# Side-chain requirements of a minibinder for an AraC effector-binding domain

The starting design is a helical minibinder of 64 residues, set against an AraC effector-binding domain-containing protein from Bacillales.

Starting design: SLEEKVKDMDLQEFAKFLLEHAKGNPELFDKLVKAYVESGKLAESPNGGFFFFFLVFDFFHRFR

Target sequence: MKVVELHEMKLIGIRVVCPGDQYVNEIPKASVELKERLHEIRDVVKPVRLVGAFMVEDVSEEEDGYWVCVEVNDMKQVPEGMVSLVIPKQKYAVQQHKGPNYEIRNTYEKLHHWILENNHERLLRSWHLEISDEWGHGEVNHMEADLYDTIK

Predicted complex (target, then binder):
Amino acid sequence: MKVVELHEMKLIGIRVVCPGDQYVNEIPKASVELKERLHEIRDVVKPVRLVGAFMVEDVSEEEDGYWVCVEVNDMKQVPEGMVSLVIPKQKYAVQQHKGPNYEIRNTYEKLHHWILENNHERLLRSWHLEISDEWGHGEVNHMEADLYDTIK
Amino acid sequence: SLEEKVKDMDLQEFAKFLLEHAKGNPELFDKLVKAYVESGKLAESPNGGFFFFFLVFDFFHRFR
């Protein structure tokens, strides 16, 4: 676990907003659509990574949901049905999850504990990130994703 | 038992059940997830490989 600061990120993708029990289907659906439509997005940063972005709480209607995105160098052309999002320069506590996807709660719990022990403070109304090289995530027993908890 | 009830659920039904019954109760959450995984339902679900996306967003971030 470590603290990093990332420069501003420009994202293009699909915003998912739905009732809480629907995200389990709607996020994968958006991920598949984004992969199928990747050719419509210009200036994608290489290597291509799936970037999930979200705010934790007290969000406006405009900030609610889960954004399934790729990083781009330029957002001037946004395909129909997609959105752009700018993630500001921010600090994060970062941990890679590697293993069964159903164990990710434990990885987050360890990360949140580490943040507290190291006297950091989570920023719950700021963009949090989930970044992976594994487009679509087809495997229950093995996944890799970098978990970015935004801190003050 | 609640653990027996989840074995017959599809992934969306299971997500709803977790949101309704395991809020604020990480021990119950872990027991139900374990039972669901052991039932084979997660591995059989078309979206089972994406399971972590909704867990992070719904459970940790909306039900602090």

The binder's fourth helix, rich in phenylalanine, lies along a largely hydrophobic target surface that includes Ile27, Phe54, Tyr66, Ile104 and Tyr108. At the beginning of this helix, the backbone of Gly48 and Gly49 hydrogen bonds to target Asn101; near its end, Arg62 forms a salt bridge with target Asp64. The second helix covers target Asp21, Val24 and Asn25, while the third meets target Tyr102 and Arg105.

All structures described here, and all gains, losses and neutral effects, are computational estimates rather than measurements. Each step mutates the working design, meaning the best design so far, and is compared with it.

## 1. Gln12Thr, Gly48Glu and His61Tyr

Together, Gln12Thr, Gly48Glu and His61Tyr are predicted to be severely damaging. In the starting design, Gln12 hydrogen bonds to target Asn25, Gly48 bonds through its backbone to target Asn101, and His61 rests against target Phe54 and Val56. The variant cannot be placed reliably on the target, and the loss cannot be assigned to any one mutation. None is retained.

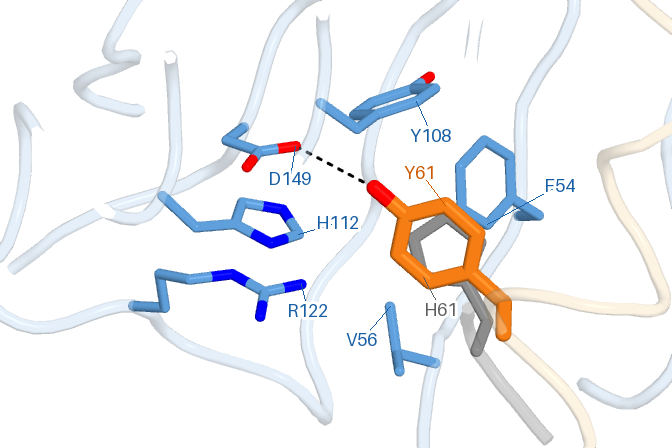
His61Tyr near target Phe54, Val56 and Tyr108, with the old side chain in gray, the new one in orange and target residues in blue. The close-ups each come from a single predicted structure, whose polar contacts are dashed; the text counts only contacts that most of the models share.

## 2. Leu19Val

Leu19Val underperforms in silico by a wide margin and is discarded. Leucine reaches target Gly20 and Asp21, whereas the shorter valine reaches only Asp21. Binder Ala15 also loses target Val24, and contacts along the fourth helix rearrange. The shorter, β-branched side chain may therefore alter how the helices sit, despite its similar chemistry.

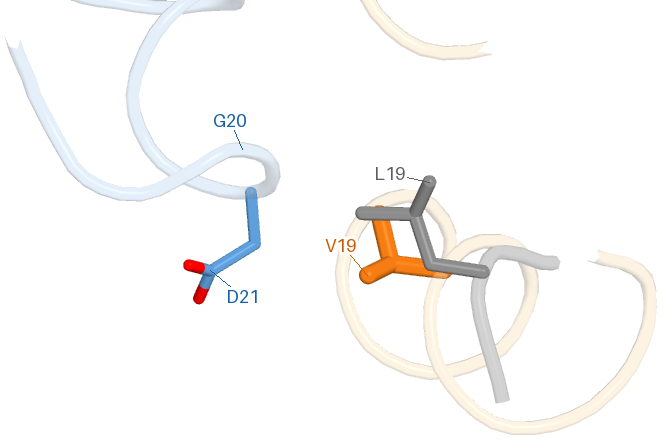
Leu19Val beside target Gly20 and Asp21.

## 3. Phe52Arg

With Phe52Arg, the modelled interaction gets much weaker, so phenylalanine stays. Its ring, on the fourth helix, contacts target Asn101, Ile104, Met143 and Ala145; arginine keeps only Ile104 and Met143. A likely cost is placing a charge among nonpolar side chains without a compensating salt bridge.

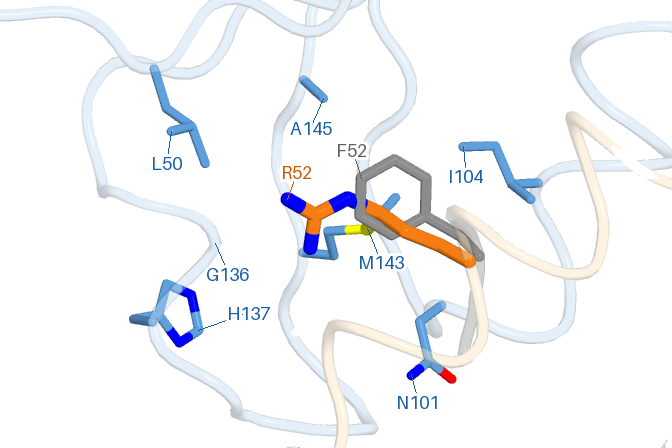
Phe52Arg among target Asn101, Ile104, Met143 and Ala145.

## 4. Val37Thr, Phe52Ile and Phe53Leu

The combination of Val37Thr, Phe52Ile and Phe53Leu is expected to hurt and is not adopted. Thr37, on the third helix, keeps target Tyr102 and adds Val140. Ile52 retains only target Asn101, while Leu53 leaves target Ile27 and Tyr66 for Ile104, Glu130 and Met143. Binder Asn47 also loses its hydrogen bond to target Asn25. This repacking may fit less well, although the individual effects cannot be separated.

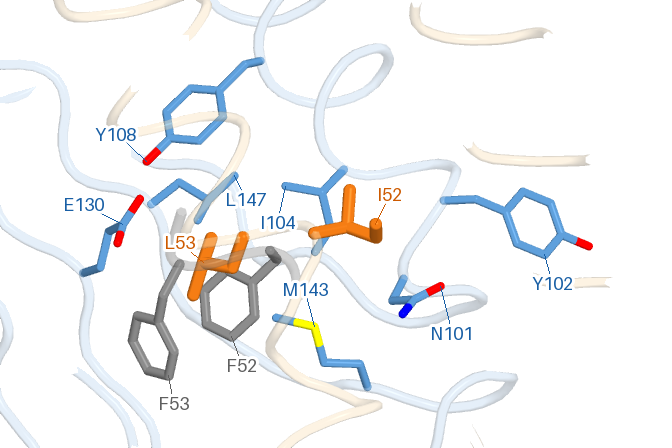
Phe53Leu and Phe52Ile with target Asn101, Ile104, Glu130 and Met143.

## 5. Gln12Trp

On its own, Gln12Trp is predicted to be highly damaging, and the working design is unchanged. Glutamine lies against target Val24 and hydrogen bonds to Asn25, but the tryptophan variant has no dependable modelled position. The bulky indole probably cannot reproduce the fit of a slender, flexible amide at this site on the second helix.

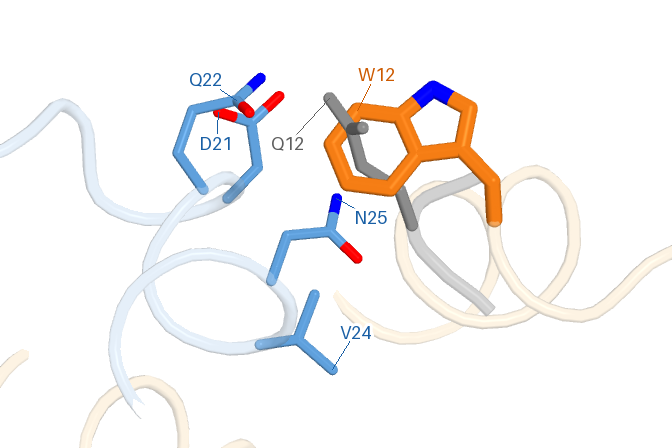
Gln12Trp near target Asp21, Gln22, Val24 and Asn25.

## 6. Phe60Val

Phe60Val is predicted to be tolerated, with essentially no change. Phenylalanine, late in the fourth helix, leans on target Arg105 and Tyr108, whereas valine makes no persistent contact. Those ring contacts apparently contribute little in this design. Since nothing is gained, the working design keeps Phe60.

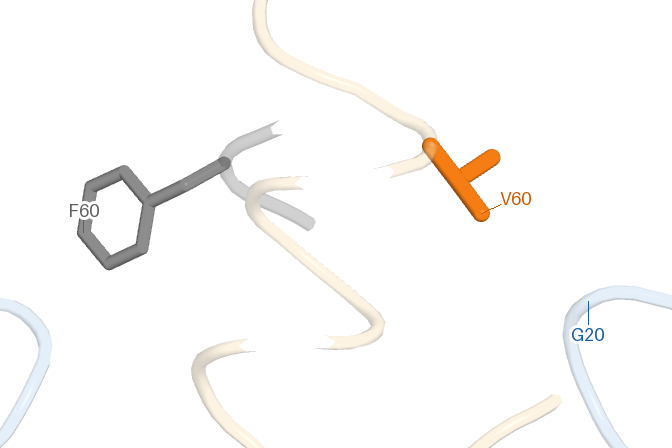
Phe60Val with target Gly20, the old binder superimposed on the new pose.

## 7. Phe53Tyr, Val56Ser and Phe59Trp

The variant carrying Phe53Tyr, Val56Ser and Phe59Trp outperforms the working design in silico and replaces it. All three positions lie on the fourth helix. Tyr53 preserves the contacts with target Ile27 and Tyr66, and Trp59 grazes target Arg105, where Phe59 had no regular partner.

Binder Val56 had rested against target Phe54, Ile104, Tyr108 and Glu130. Serine stays against Tyr108 and hydrogen bonds to Glu130. Giving that carboxylate a hydroxyl partner in place of a nonpolar neighbour is a plausible benefit, but this step does not isolate it from the other mutations.

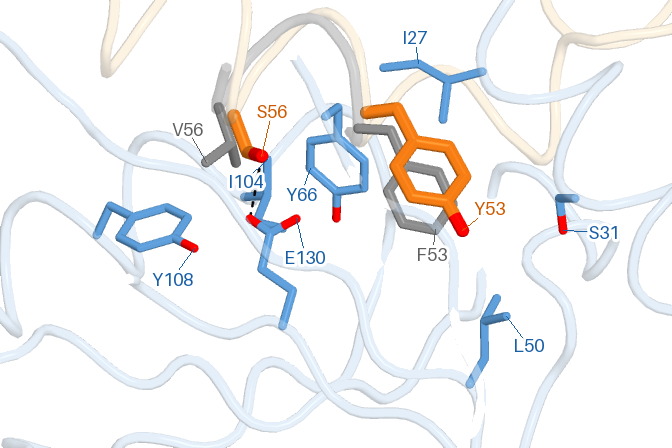
Phe53Tyr and Val56Ser with target Ile27, Tyr66, Tyr108 and Glu130.

## 8. Asp58Asn

Asp58Asn leaves the modelled interaction about as strong as before and is not carried forward. Both side chains sit against target Gly20 and Tyr23, which suggests that the negative charge is dispensable here. Elsewhere, binder Arg62 gains a hydrogen bond to the backbone of target Val56, and binder Ser56 loses contact with target Tyr108.

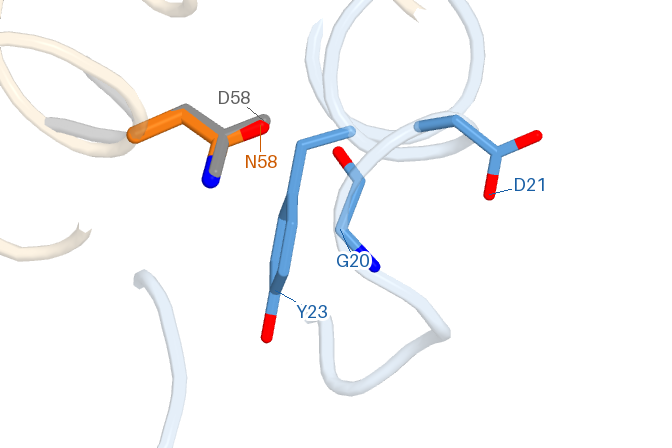
Asp58Asn beside target Gly20, Asp21 and Tyr23.

## 9. Phe29Tyr, Asn47Glu and Leu55Arg

Introducing Phe29Tyr, Asn47Glu and Leu55Arg is expected to hurt greatly, and all are dropped. Beforehand, Phe29 meets target Arg105, Asn47 hydrogen bonds to target Asn25, and Leu55 sits against target Tyr102 and Ile104. No trustworthy arrangement emerges for the variant. A charge at the hydrophobic Leu55 site is one possible cause, although either accompanying mutation could contribute.

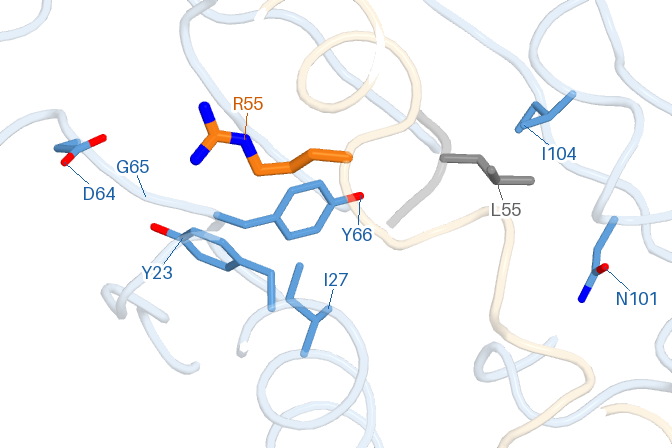
Leu55Arg with target Tyr23, Ile27, Tyr66 and Ile104, the variant superimposed on the earlier design's pose.

## 10. Gln12Met, Ala15Gly and Asn47Val

With Gln12Met, Ala15Gly and Asn47Val, the binder underperforms badly in silico, so the working design stands. Gln12 and Ala15 normally cover target Val24, and both Gln12 and the loop residue Asn47 hydrogen bond to target Asn25. The variant's placement is uncertain. Removing both amides may leave Asn25 without partners, and glycine may also loosen the second helix.

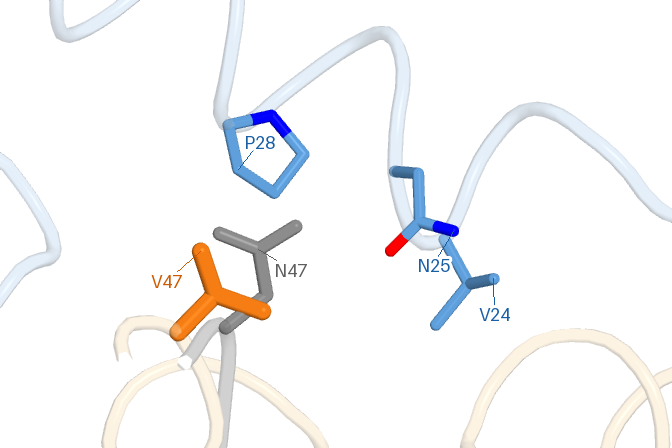
Asn47Val near target Val24, Asn25 and Pro28, the variant overlaid on the earlier design's pose.

## 11. Asp30Ser

The modelled interaction becomes far weaker with Asp30Ser, which is not kept. Aspartate links the third helix to target Arg105 through a salt bridge; serine only brushes target Tyr102 and Asn106. The lost charge pair is the likeliest explanation. By contrast, binder Asp58 has no salt bridge, and removing its charge made little predicted difference.

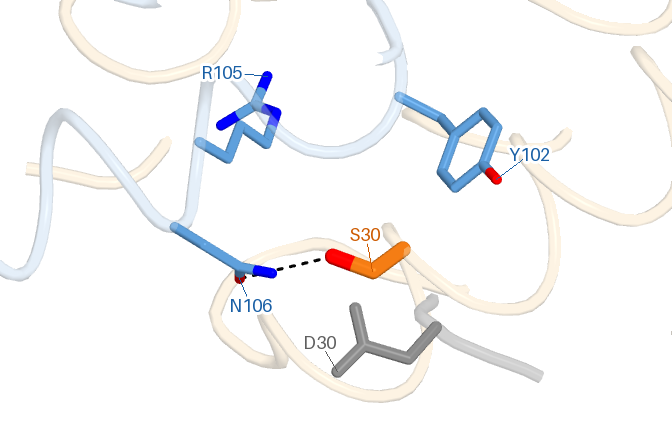
Asp30Ser with target Tyr102, Arg105 and Asn106.

## 12. Ser56Ile

Ser56Ile is predicted to be strongly damaging, and serine remains. Isoleucine touches target Ile104 but gives up the Tyr108 contact and the Glu130 hydrogen bond. The salt bridge from binder Arg62 to target Asp64 also disappears. Read alongside step 7, this suggests that position 56 suits a small polar residue, although added bulk and the lost hydroxyl cannot be distinguished as causes.

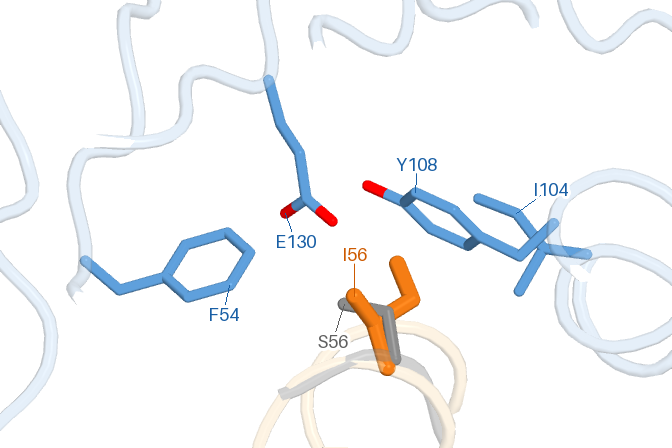
Ser56Ile among target Phe54, Ile104, Tyr108 and Glu130.

## 13. Asn47Met, Gly48Met and Phe60Ser

Combining Asn47Met, Gly48Met and Phe60Ser is expected to hurt substantially, and the variant is set aside. In the working design, Asn47 and Gly48 hydrogen bond to target Asn25 and Asn101, respectively, while Phe60 contacts target Arg105, Tyr108, Glu109 and His112. The new contacts cannot be established. The earlier tolerance of Phe60Val points tentatively to positions 47 and 48, but serine need not behave like valine.

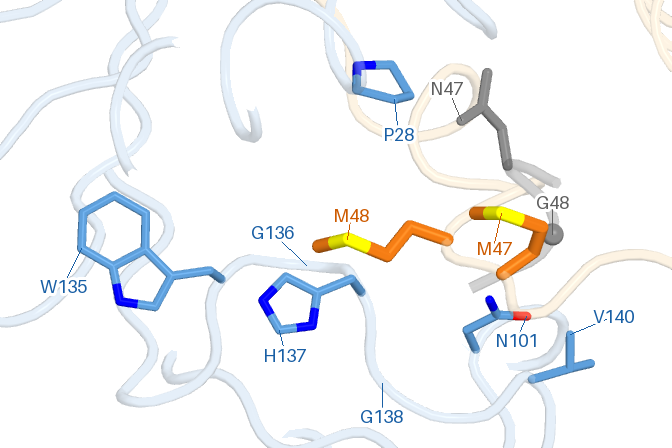
Asn47Met and Gly48Met near target Pro28, Asn101 and Gly136, the variant overlaid on the earlier design's pose.

## 14. Leu11Ala

Leu11Ala markedly underperforms in silico and is rejected. Leucine contacts target Val24 from the second helix, and shortening it to alanine leaves no convincing model of the complex. The larger side chain may be needed to cover Val24, to support the binder's own fold, or both.

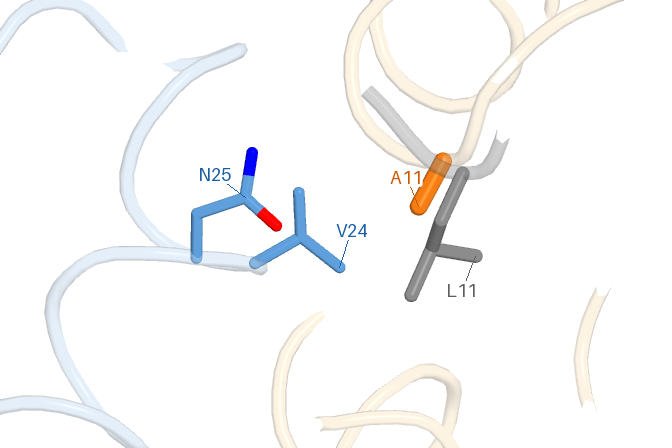
Leu11Ala beside target Val24 and Asn25.

## 15. Gln12Asp, Gly49Ile and Phe54Arg

Gln12Asp, Gly49Ile and Phe54Arg are jointly predicted to be very damaging, and none is adopted. Binder Gln12 and Phe54 previously meet target Val24, while the Gly49 backbone bonds to target Asn101. Charges around the nonpolar valine and crowding near Asn101 are both plausible problems, but the variant's position is too uncertain to decide between them.

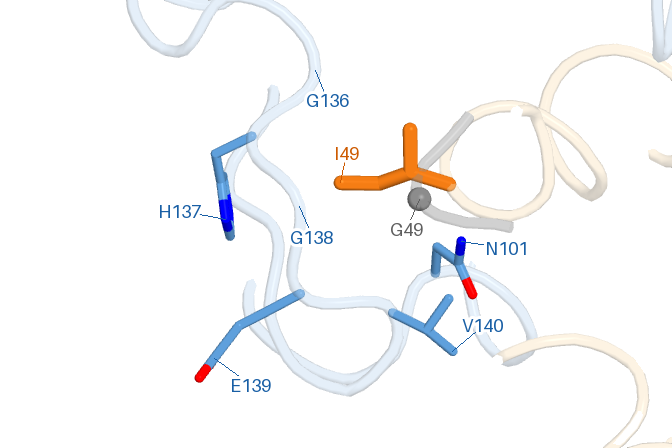
Gly49Ile with target Asn101 and the stretch from Gly136 to Val140.

## 16. His61Lys

His61Lys makes the modelled interaction much weaker, so histidine is retained. Its ring lies against target Phe54, Val56 and Tyr108. Lysine instead forms a salt bridge with target Asp64, while binder Arg62 loses its own bridge to that residue. The mutation thus appears to sacrifice ring packing merely to exchange one charge pair for another.

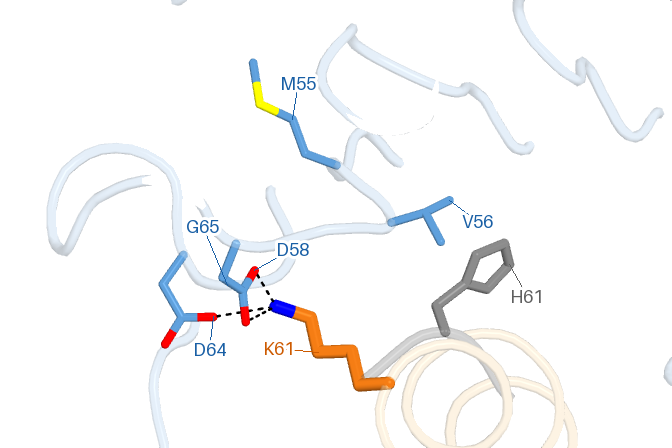
His61Lys near target Met55, Val56 and Asp64, the old binder superimposed on the new pose.

## 17. Phe52Gly

Phe52Gly is predicted to be advantageous and enters the working design. Phenylalanine presses against target Ile104 and Met143, whereas glycine only skims these residues and Asn101. Other binder residues adjust: Tyr53 trades target Tyr66 for Glu130, Phe50 gains target Ser31, and Val33 meets target Tyr102 as Leu42 leaves it.

The contacts at position 52 do not themselves explain the gain. Removing the side chain may let neighbouring residues settle more favorably, which the bulkier arginine and isoleucine tried earlier might not permit.

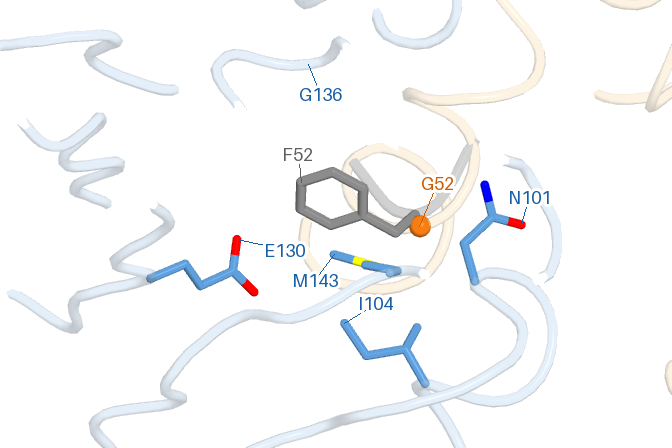
Phe52Gly with target Asn101, Ile104, Glu130 and Met143.

## The resulting design and what the target favors

The best design carries Phe53Tyr, Val56Ser and Phe59Trp from step 7, together with Phe52Gly from step 17. It far outperforms the starting design in silico, and its interface is predicted with confidence.

Final design: SLEEKVKDMDLQEFAKFLLEHAKGNPELFDKLVKAYVESGKLAESPNGGFFGYFLSFDWFHRFR

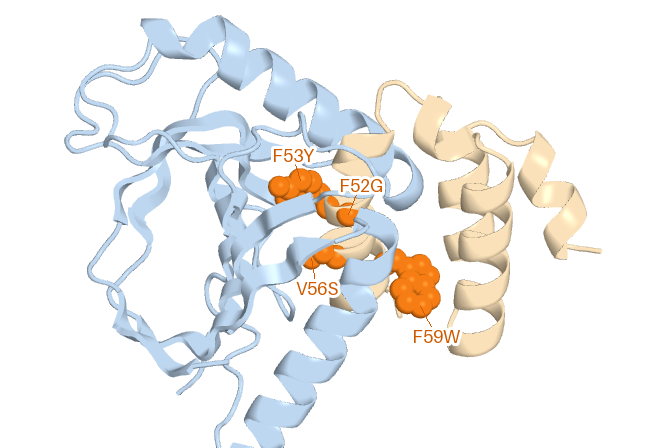
The final complex, with the target in pale blue, the binder in pale orange and side chains that differ from the start as orange spheres.

The predictions favor a largely hydrophobic fourth helix with small residues at selected sites. Glycine is the best residue tried at binder position 52, and serine suits position 56, where it hydrogen bonds to target Tyr108 and Glu130 in the final model. His61 is preferred over lysine against target Phe54 and Val56, leaving binder Arg62 to pair with target Asp64. Binder Tyr53 and Trp59 are compatible with this arrangement, though their separate contributions are unknown.

On the flanking helices, the predictions favor leucine at binder positions 11 and 19, against target Val24 and Asp21, and an acidic residue at position 30, opposite target Arg105. They also support keeping the amides of binder Gln12 and Asn47 beside target Asn25, and Gly48 and Gly49 beside target Asn101, although the evidence for positions 47 to 49 comes only from combined mutations. The binder's charge at position 58 and ring at position 60 appear less important.

The changes predicted to be worth avoiding are shortening the leucines at binder positions 11 and 19, removing the charge at 30, placing a positive charge at 52 or 61, and introducing a bulky hydrophobic side chain at 12 or 56.